# Mutating a minibinder against a DUF2262 protein

The target was a DUF2262 domain-containing protein from Betaproteobacteria.

Target sequence: MFDFLRQRRFEDSELGQFTRVRTMWFPVKTQDCLCVSMEGGKEQPSSEVVEVARRLLREPNHLVQAAESFVRSHDGAQEFIAGHGELVCDGFTVYESGKFSVEFSLTGWADAMITVPFEGSEPCAVSLGD

Starting minibinder: NKEEDFRALRAIVEEVLAIAKESGGDPKLQEMVERVLSSLDRLEKYYNSPVGLDQAMLKFHREIQKLFKHAEENGYDPKPAEIIYEMFVKIFNK

Co-folded model of the target and the binder:
Amino acid sequence: MFDFLRQRRFEDSELGQFTRVRTMWFPVKTQDCLCVSMEGGKEQPSSEVVEVARRLLREPNHLVQAAESFVRSHDGAQEFIAGHGELVCDGFTVYESGKFSVEFSLTGWADAMITVPFEGSEPCAVSLGD
Amino acid sequence: NKEEDFRALRAIVEEVLAIAKESGGDPKLQEMVERVLSSLDRLEKYYNSPVGLDQAMLKFHREIQKLFKHAEENGYDPKPAEIIYEMFVKIFNK
């Protein structure tokens, strides 16, 4: 018997299918849209988290632009990015609190990950990981 | 056992990379597979650490999704990326 047959799935009519990995619900496969990952319990993400994810994907551009501008004006992030190609937005993570972050990668540095948490509609910090 | 699972996953990613290098016709594909391999290294590094594991999982997932998108846009067989993703899920779900 394959453990694969008992794999946890969640499907939303707007967001598509997700598989749970530890505490996170990840998209199974995304097409030409930004990825959204969701924190959630073993059965499914909460309805509040799902609604936040839906709102993010309906109109993502102003949030992505705000996050990018915040990163580019951030002293520590400027130094981290310098010489490592272009910022690429990978998508969003929605936390169980209903808060979210925007994630970026760099084209010139494979290990780099930049995370921008939001308070409401405003970016509030930058986390730099490599 | 998790060490064997990571070894198997790495072997598949390295095989995909070798095929991409041997063909030489798509430097972007090679770069994408190299990014998946790099993110796998980090995932394995943080596997037993509560700090950093969530970010490592997210990074790995995002690099695989980019590979899916590239394969779809260029008519490549998506099966290698599907296998990589399924093994990632299995490693963390029992």

All structures and outcomes here were computed rather than measured, so real binding may differ.

## 1. R35E+L58A

With R35E+L58A, predicted binding was far weaker than for the starting design. Binder Arg35 had hydrogen-bonded to the backbone of target Leu106 and rested on Ala110, whereas Glu35 found no stable partner. Binder Leu58, on helix 3, had lain against target Phe26, Glu103 and Met113, but alanine only grazed Phe26 and Ser37. The binder shifted, and its Arg62 lost the salt bridge to target Glu103. Either mutation could have been responsible, and neither was kept.

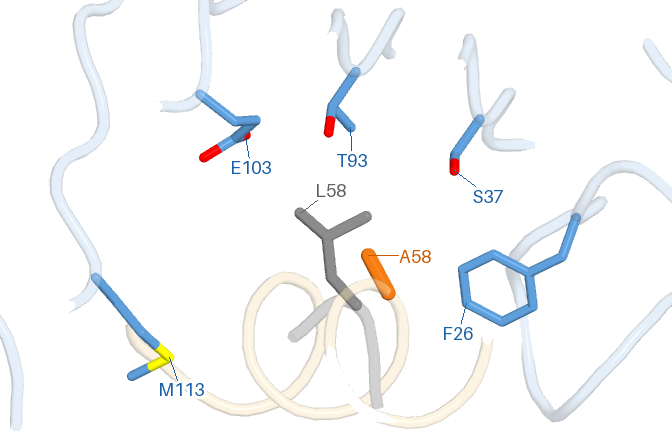
L58A near target Phe26, Glu103 and Met113, with the old side chain gray, the new one orange and target residues blue. Here and below, any dashes link polar atoms that lie close in one sampled model; the text counts only contacts that most of the models share.

## 2. E82Y

E82Y left predicted affinity about the same. On binder helix 4, Glu82 had made no lasting contact, while tyrosine reached target Phe2. Pairing these aromatic rings apparently added little, and the starting design remained the running best.

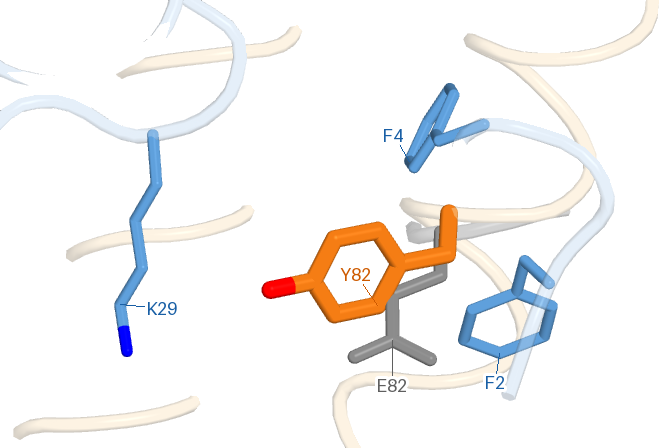
E82Y with target Phe2, Phe4 and Lys29.

## 3. E63K+K66Q+E72D+K94R

The variant E63K+K66Q+E72D+K94R ranked lower and was dropped. Binder Lys66 had formed a salt bridge with target Asp90 and a hydrogen bond with Ser105, and neutral glutamine kept neither. The other three binder positions had scarcely touched the target, making K66Q the likeliest cause, although it was not tested alone.

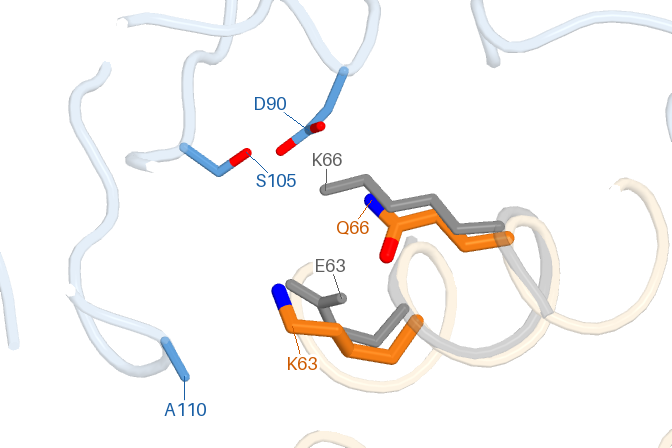
K66Q and E63K with target Asp90, Ser105 and Ala110.

## 4. R42M

The predicted effect of R42M was neutral, and it was not kept. Binder Arg42, on helix 2, had leaned on target Asp111 and Asp130 and hydrogen-bonded to the latter's backbone. Methionine retained only the Asp111 contact, suggesting that neither the charge nor that bond was essential.

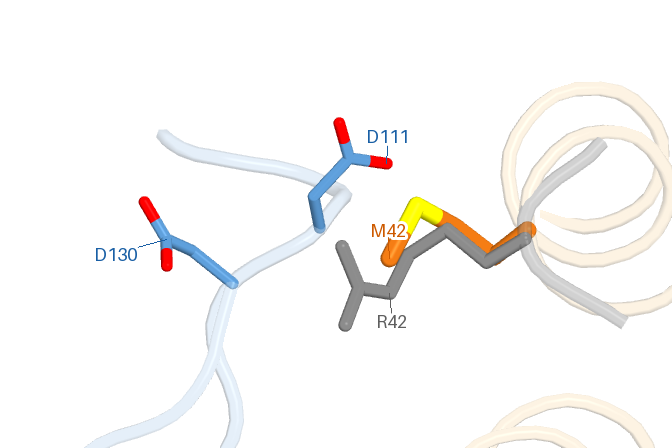
R42M beside target Asp111 and Asp130.

## 5. F92W

F92W ranked about level with the running best. Both rings at binder position 92, near the end of helix 4, lay against target Val21 and Arg22. The larger indole found no additional partner, and phenylalanine stayed.

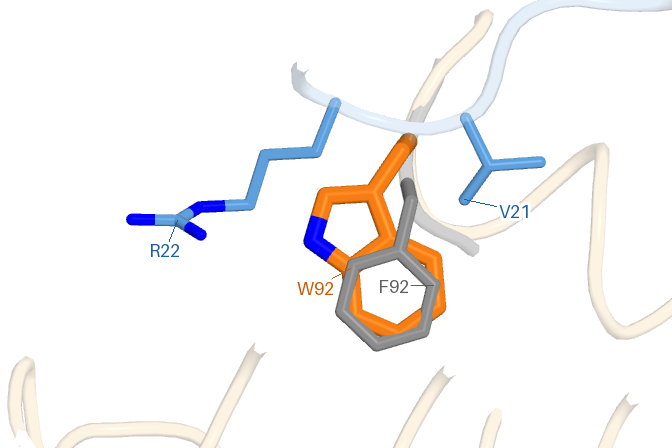
F92W beside target Val21 and Arg22.

## 6. Q65M

The Q65M variant was predicted to bind more tightly and became the running best. Binder Gln65, on helix 3, had hydrogen-bonded to the backbone of target Val28 and Thr30 and touched Cys35. Methionine gave up those bonds and settled against Lys29 and Cys35. A flexible nonpolar chain may have suited this spot because an amide's hydrogen bonds do not always repay the cost of shedding water.

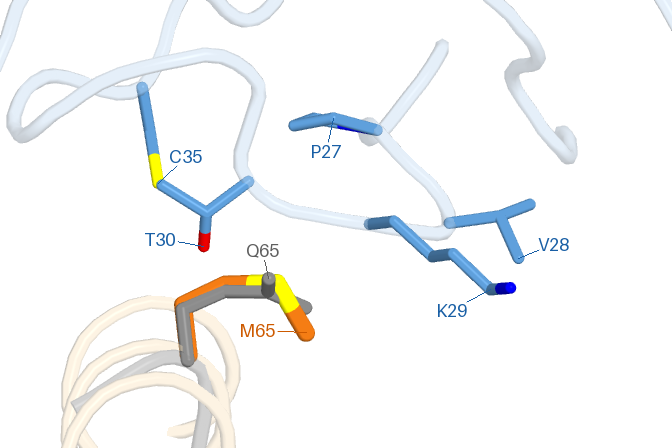
Q65M with target Val28, Lys29, Thr30 and Cys35.

## 7. E31K+L58P+Y85H+N93D

For E31K+L58P+Y85H+N93D, predicted affinity decreased sharply, and the set was discarded. Binder Pro58 touched target Phe26 but lost leucine's contacts with Glu103 and Met113, and proline may also have distorted helix 3. Binder Tyr85 had fitted against target Thr19, Pro27 and Val28, which histidine merely brushed. Binder Asp93 lost asparagine's hydrogen bond to the backbone of target Arg20, while E31K removed only a marginal contact. Several losses probably contributed.

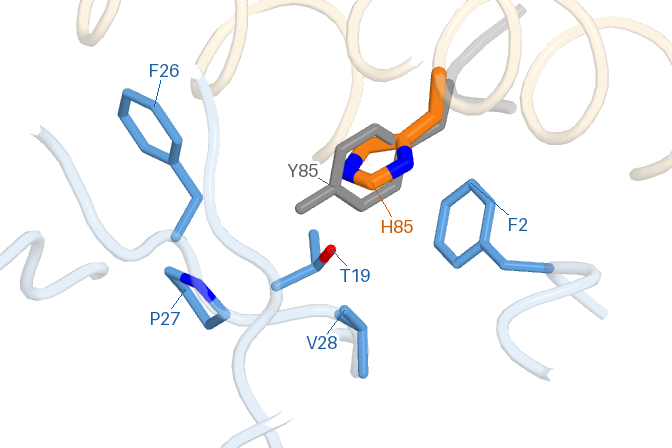
Y85H with target Thr19, Phe26, Pro27 and Val28.

## 8. E22T+E31Y

Predicted binding was essentially unchanged by E22T+E31Y, so neither was retained. Binder position 22, on helix 1, had no regular contact before or after. Binder Tyr31 rested on target Thr107 and hydrogen-bonded to its backbone, where glutamate had hardly reached. The contacts did not explain why this brought no gain.

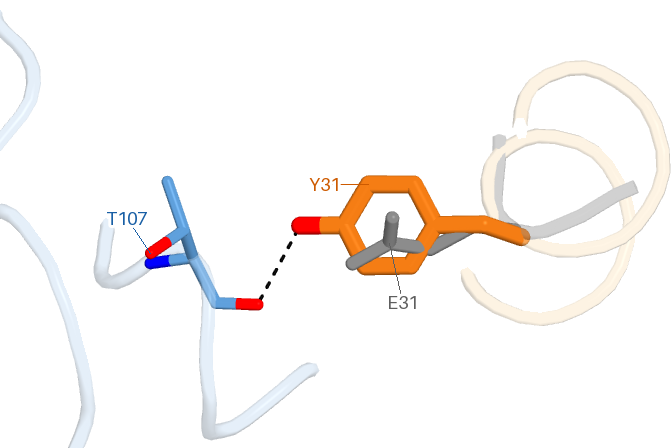
E31Y beside target Thr107.

## 9. E82Y

E82Y, now on the Met65 background, ranked about the same as the running best and was left out. Binder Glu82 already touched target Phe2 in this model, and tyrosine added Phe4. Covering more of the target's N-terminal aromatics seemed to matter little.

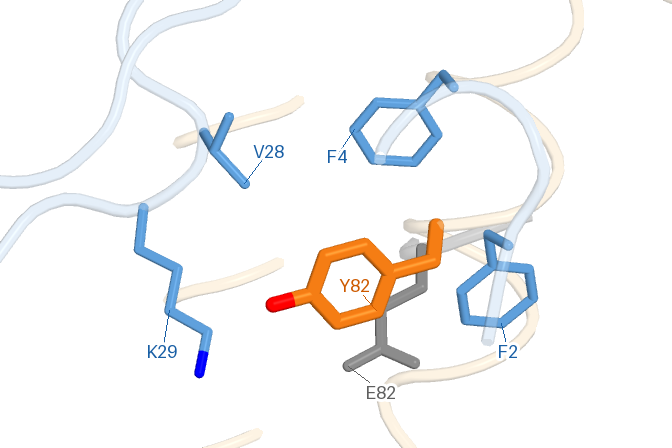
E82Y with target Phe2, Phe4, Val28 and Lys29.

## 10. L58I+E82Y+Y85F+F92M

Together, L58I+E82Y+Y85F+F92M had a positive predicted effect, and all four were carried forward. Binder Ile58 kept the contact with target Met113 and exchanged Glu103 for Phe26 and Thr93, plausibly a better setting for a hydrocarbon side chain. Binder Phe85 lost tyrosine's hydrogen bond to the backbone of target Pro27 but stayed against Thr19 and Val28.

Binder Met92 lay on target Val21 and made a backbone hydrogen bond to Arg22, while binder Tyr82 touched target Phe2. Since E82Y had been neutral alone, the gain probably involved the other three mutations, whose shares could not be separated.

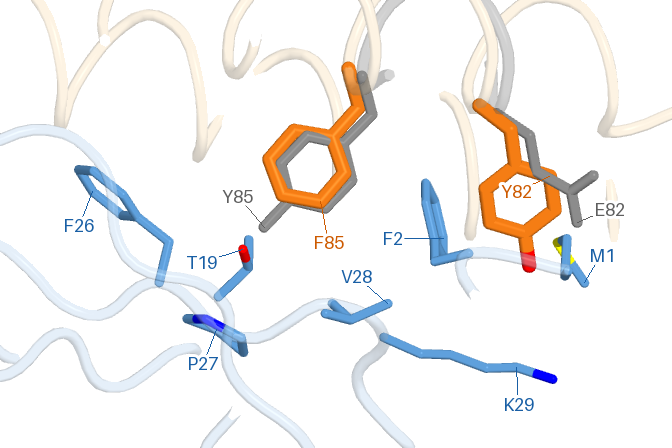
Y85F and E82Y with target Phe2, Thr19, Pro27 and Val28.

## 11. K59V+E72Q+Y82I+N93D

The K59V+E72Q+Y82I+N93D variant was predicted to bind more weakly and was set aside. Binder Lys59 had hydrogen-bonded to the backbone of target Ala110 and Ala112, whereas valine only touched Met113. Binder Asn93 had bonded to the backbone of target Arg20 and Arg22, and aspartate, whose charged side chain cannot donate hydrogen bonds, lost both. These losses seemed the likeliest causes, though neither was isolated. Binder Ile82 also let go of target Phe2, and binder position 72 remained unengaged.

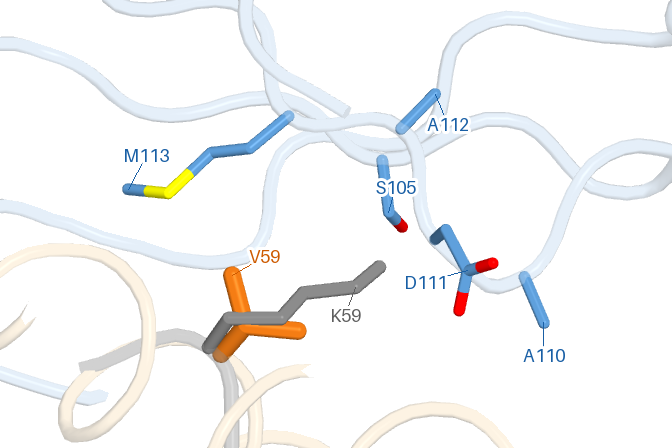
K59V with target Ala110, Asp111, Ala112 and Met113.

## 12. F68N

F68N made no appreciable difference to predicted affinity and was not adopted. Binder Phe68, on helix 3, had lain against target Lys29, while the smaller, polar asparagine just skimmed Thr30. The ring therefore appeared dispensable.

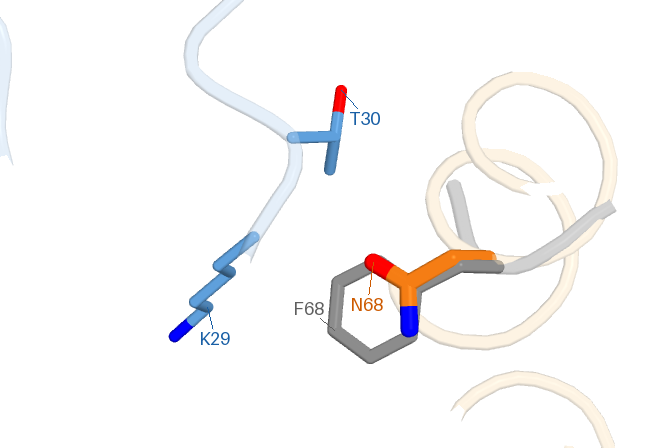
F68N beside target Lys29 and Thr30.

## 13. E72Q

With E72Q, the ranking held steady. Neither side chain at binder position 72 engaged the target consistently, so removing the charge presumably had little to disturb. Glutamate stayed.

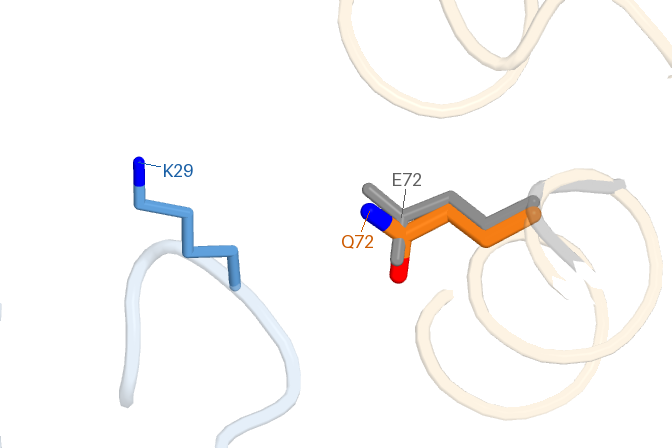
E72Q with target Lys29.

## 14. Y82R

Y82R had a neutral predicted effect, leaving the running best in place. Binder Tyr82 had rested on target Phe2, and arginine made no persistent contact. Losing this aromatic pairing seemed to matter as little as gaining it had.

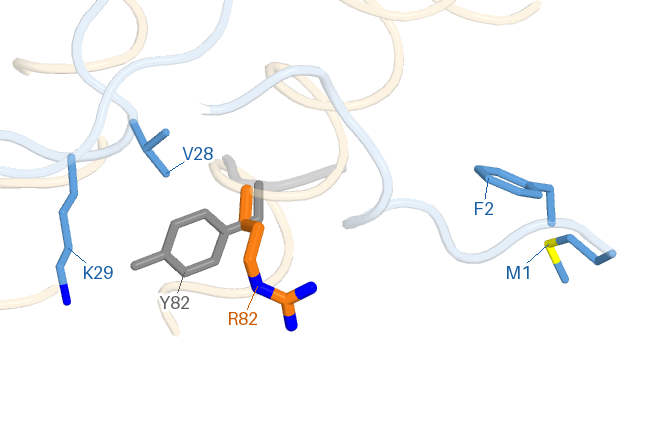
Y82R with target Met1, Phe2, Val28 and Lys29.

## 15. R35I+Q55S+F68Q+K69T

The combination R35I+Q55S+F68Q+K69T ranked alongside the running best and was not kept. Binder Ile35 still touched target Ala110 but lacked arginine's hydrogen bond to the Leu106 backbone. Binder Ser55, Gln68 and Thr69 made only glancing contacts, giving up the packing that Phe68 and Lys69 had made on target Lys29 and Cys33. Arg35 thus looked replaceable, which pointed to L58A or the new negative charge of Glu35 as the trouble in the first variant.

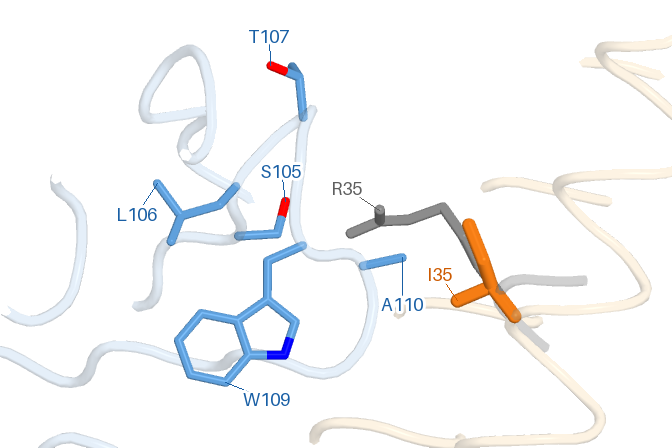
R35I with target Leu106, Thr107, Trp109 and Ala110.

## 16. D54I+F68L

Predicted affinity increased with D54I+F68L, which became the running best. Binder Asp54, early in helix 3, had sat near the like charge of target Glu39. Isoleucine removed that pairing and nestled against target Met24, which binder Met57 and Ile58 now also reached. Binder position 68 moved from target Lys29 to Thr30. Trading repulsion for a hydrophobic cluster was a plausible explanation, but a contribution from Leu68 could not be excluded.

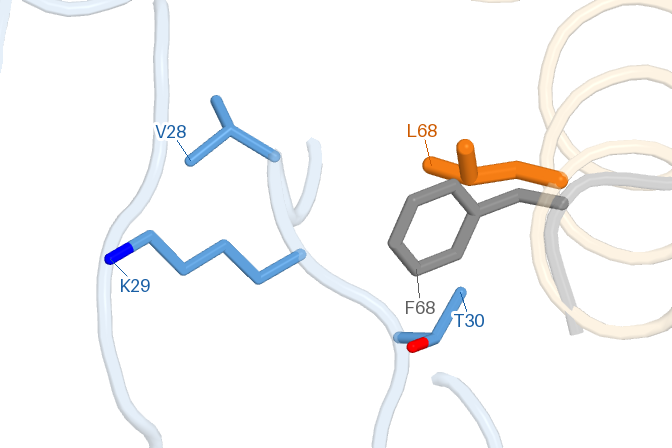
F68L with target Val28, Lys29 and Thr30.

## 17. M65F+E72D

M65F+E72D was predicted to bind about as tightly as the running best and went no further. Binder Phe65 kept methionine's contacts with target Lys29 and Thr30 and added Pro27 and Cys35. The shorter binder Asp72 lost the hydrogen bond that Glu72 now made to target Thr30, and binder Leu68 also left that residue. The changes may have cancelled, or each may have been minor.

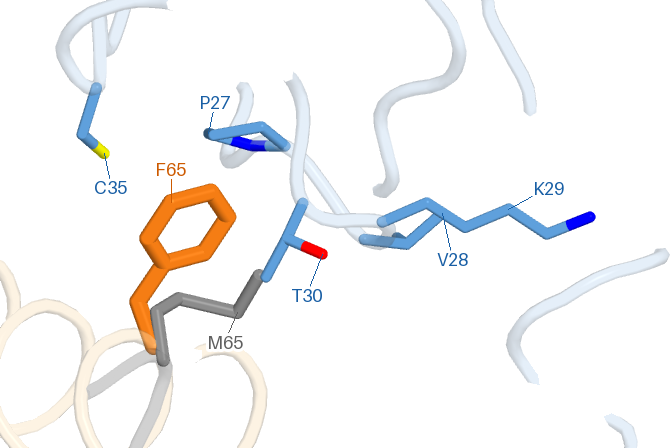
M65F with target Pro27, Lys29, Thr30 and Cys35.

## 18. E31Y+Y82R

After E31Y+Y82R, predicted binding was much the same, and both were left behind. Binder Tyr31 again hydrogen-bonded to the backbone of target Thr107, while binder Arg82 abandoned tyrosine's contacts with target Phe2 and Phe4. This agreed with the earlier neutral variants containing each mutation.

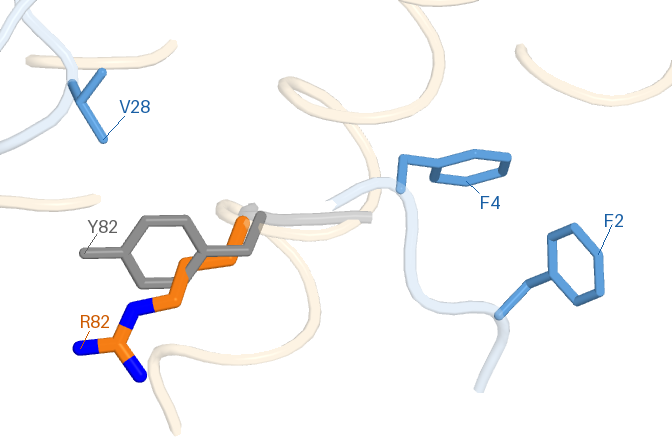
Y82R with target Phe2, Phe4 and Val28.

## 19. V89T

V89T ranked about equal to the running best and was not retained. Binder Val89 had contacted target Phe4 and Val21, and the similarly sized but more polar threonine kept only Val21. Binder Lys90 gained a salt bridge to target Asp3, which may have offset any loss.

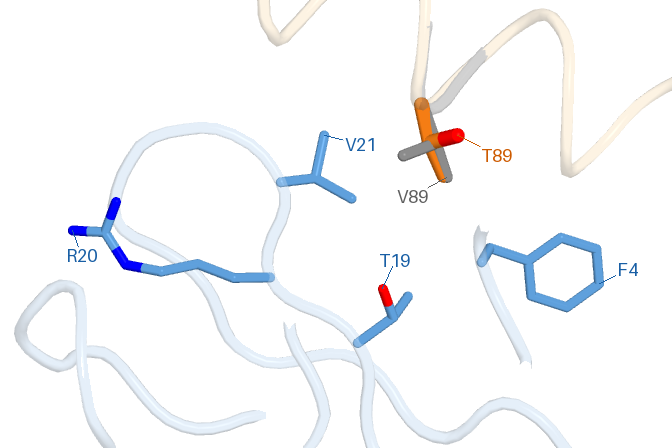
V89T with target Phe4, Thr19, Arg20 and Val21.

## The final design and what the target wants

The best design came from variant 16. It carried D54I+L58I+Q65M+F68L+E82Y+Y85F+F92M, ranked far higher than the start and had a confidently predicted interface.

Final sequence: NKEEDFRALRAIVEEVLAIAKESGGDPKLQEMVERVLSSLDRLEKYYNSPVGLIQAMIKFHREIMKLLKHAEENGYDPKPAYIIFEMFVKIMNK

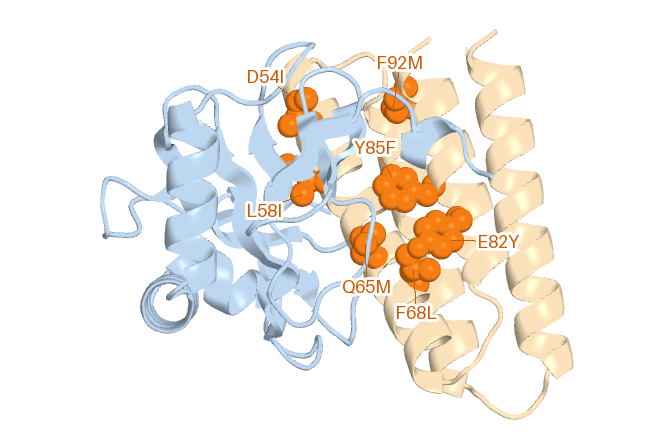
The final complex, with the target pale blue, the binder pale orange and side chains that differ from the start as orange spheres.

The predictions favored a hydrophobic center on binder helix 3, where Ile54, Met57 and Ile58 together covered target Val21, Met24, Phe26 and Met113. A branched aliphatic side chain suited binder position 58, and a sizeable nonpolar one suited position 65, beside target Lys29 and Thr30. On helix 4, binder Phe85, Phe88, Val89 and Met92 extended this surface around target Thr19 and Val21.

Around that center, the predictions favored keeping positive charges and hydrogen-bond donors: binder Lys66 for target Asp90, binder Lys59 for the backbone of target Ala110 and Ala112, and binder Asn93 for that of target Arg20 and Arg22. Binder His61 and Arg62 also made extensive contacts but were never mutated. Binder positions 35, 42, 68, 72, 82 and 89 each tolerated at least one substitution, and extra contacts from positions 31 or 82 brought no evident gain.

The changes to avoid, all inferred from combined mutations, were alanine or proline at binder position 58, loss of the donors at 59, 66 and 93, and possibly histidine at 85 or an acidic side chain at 35 or 54.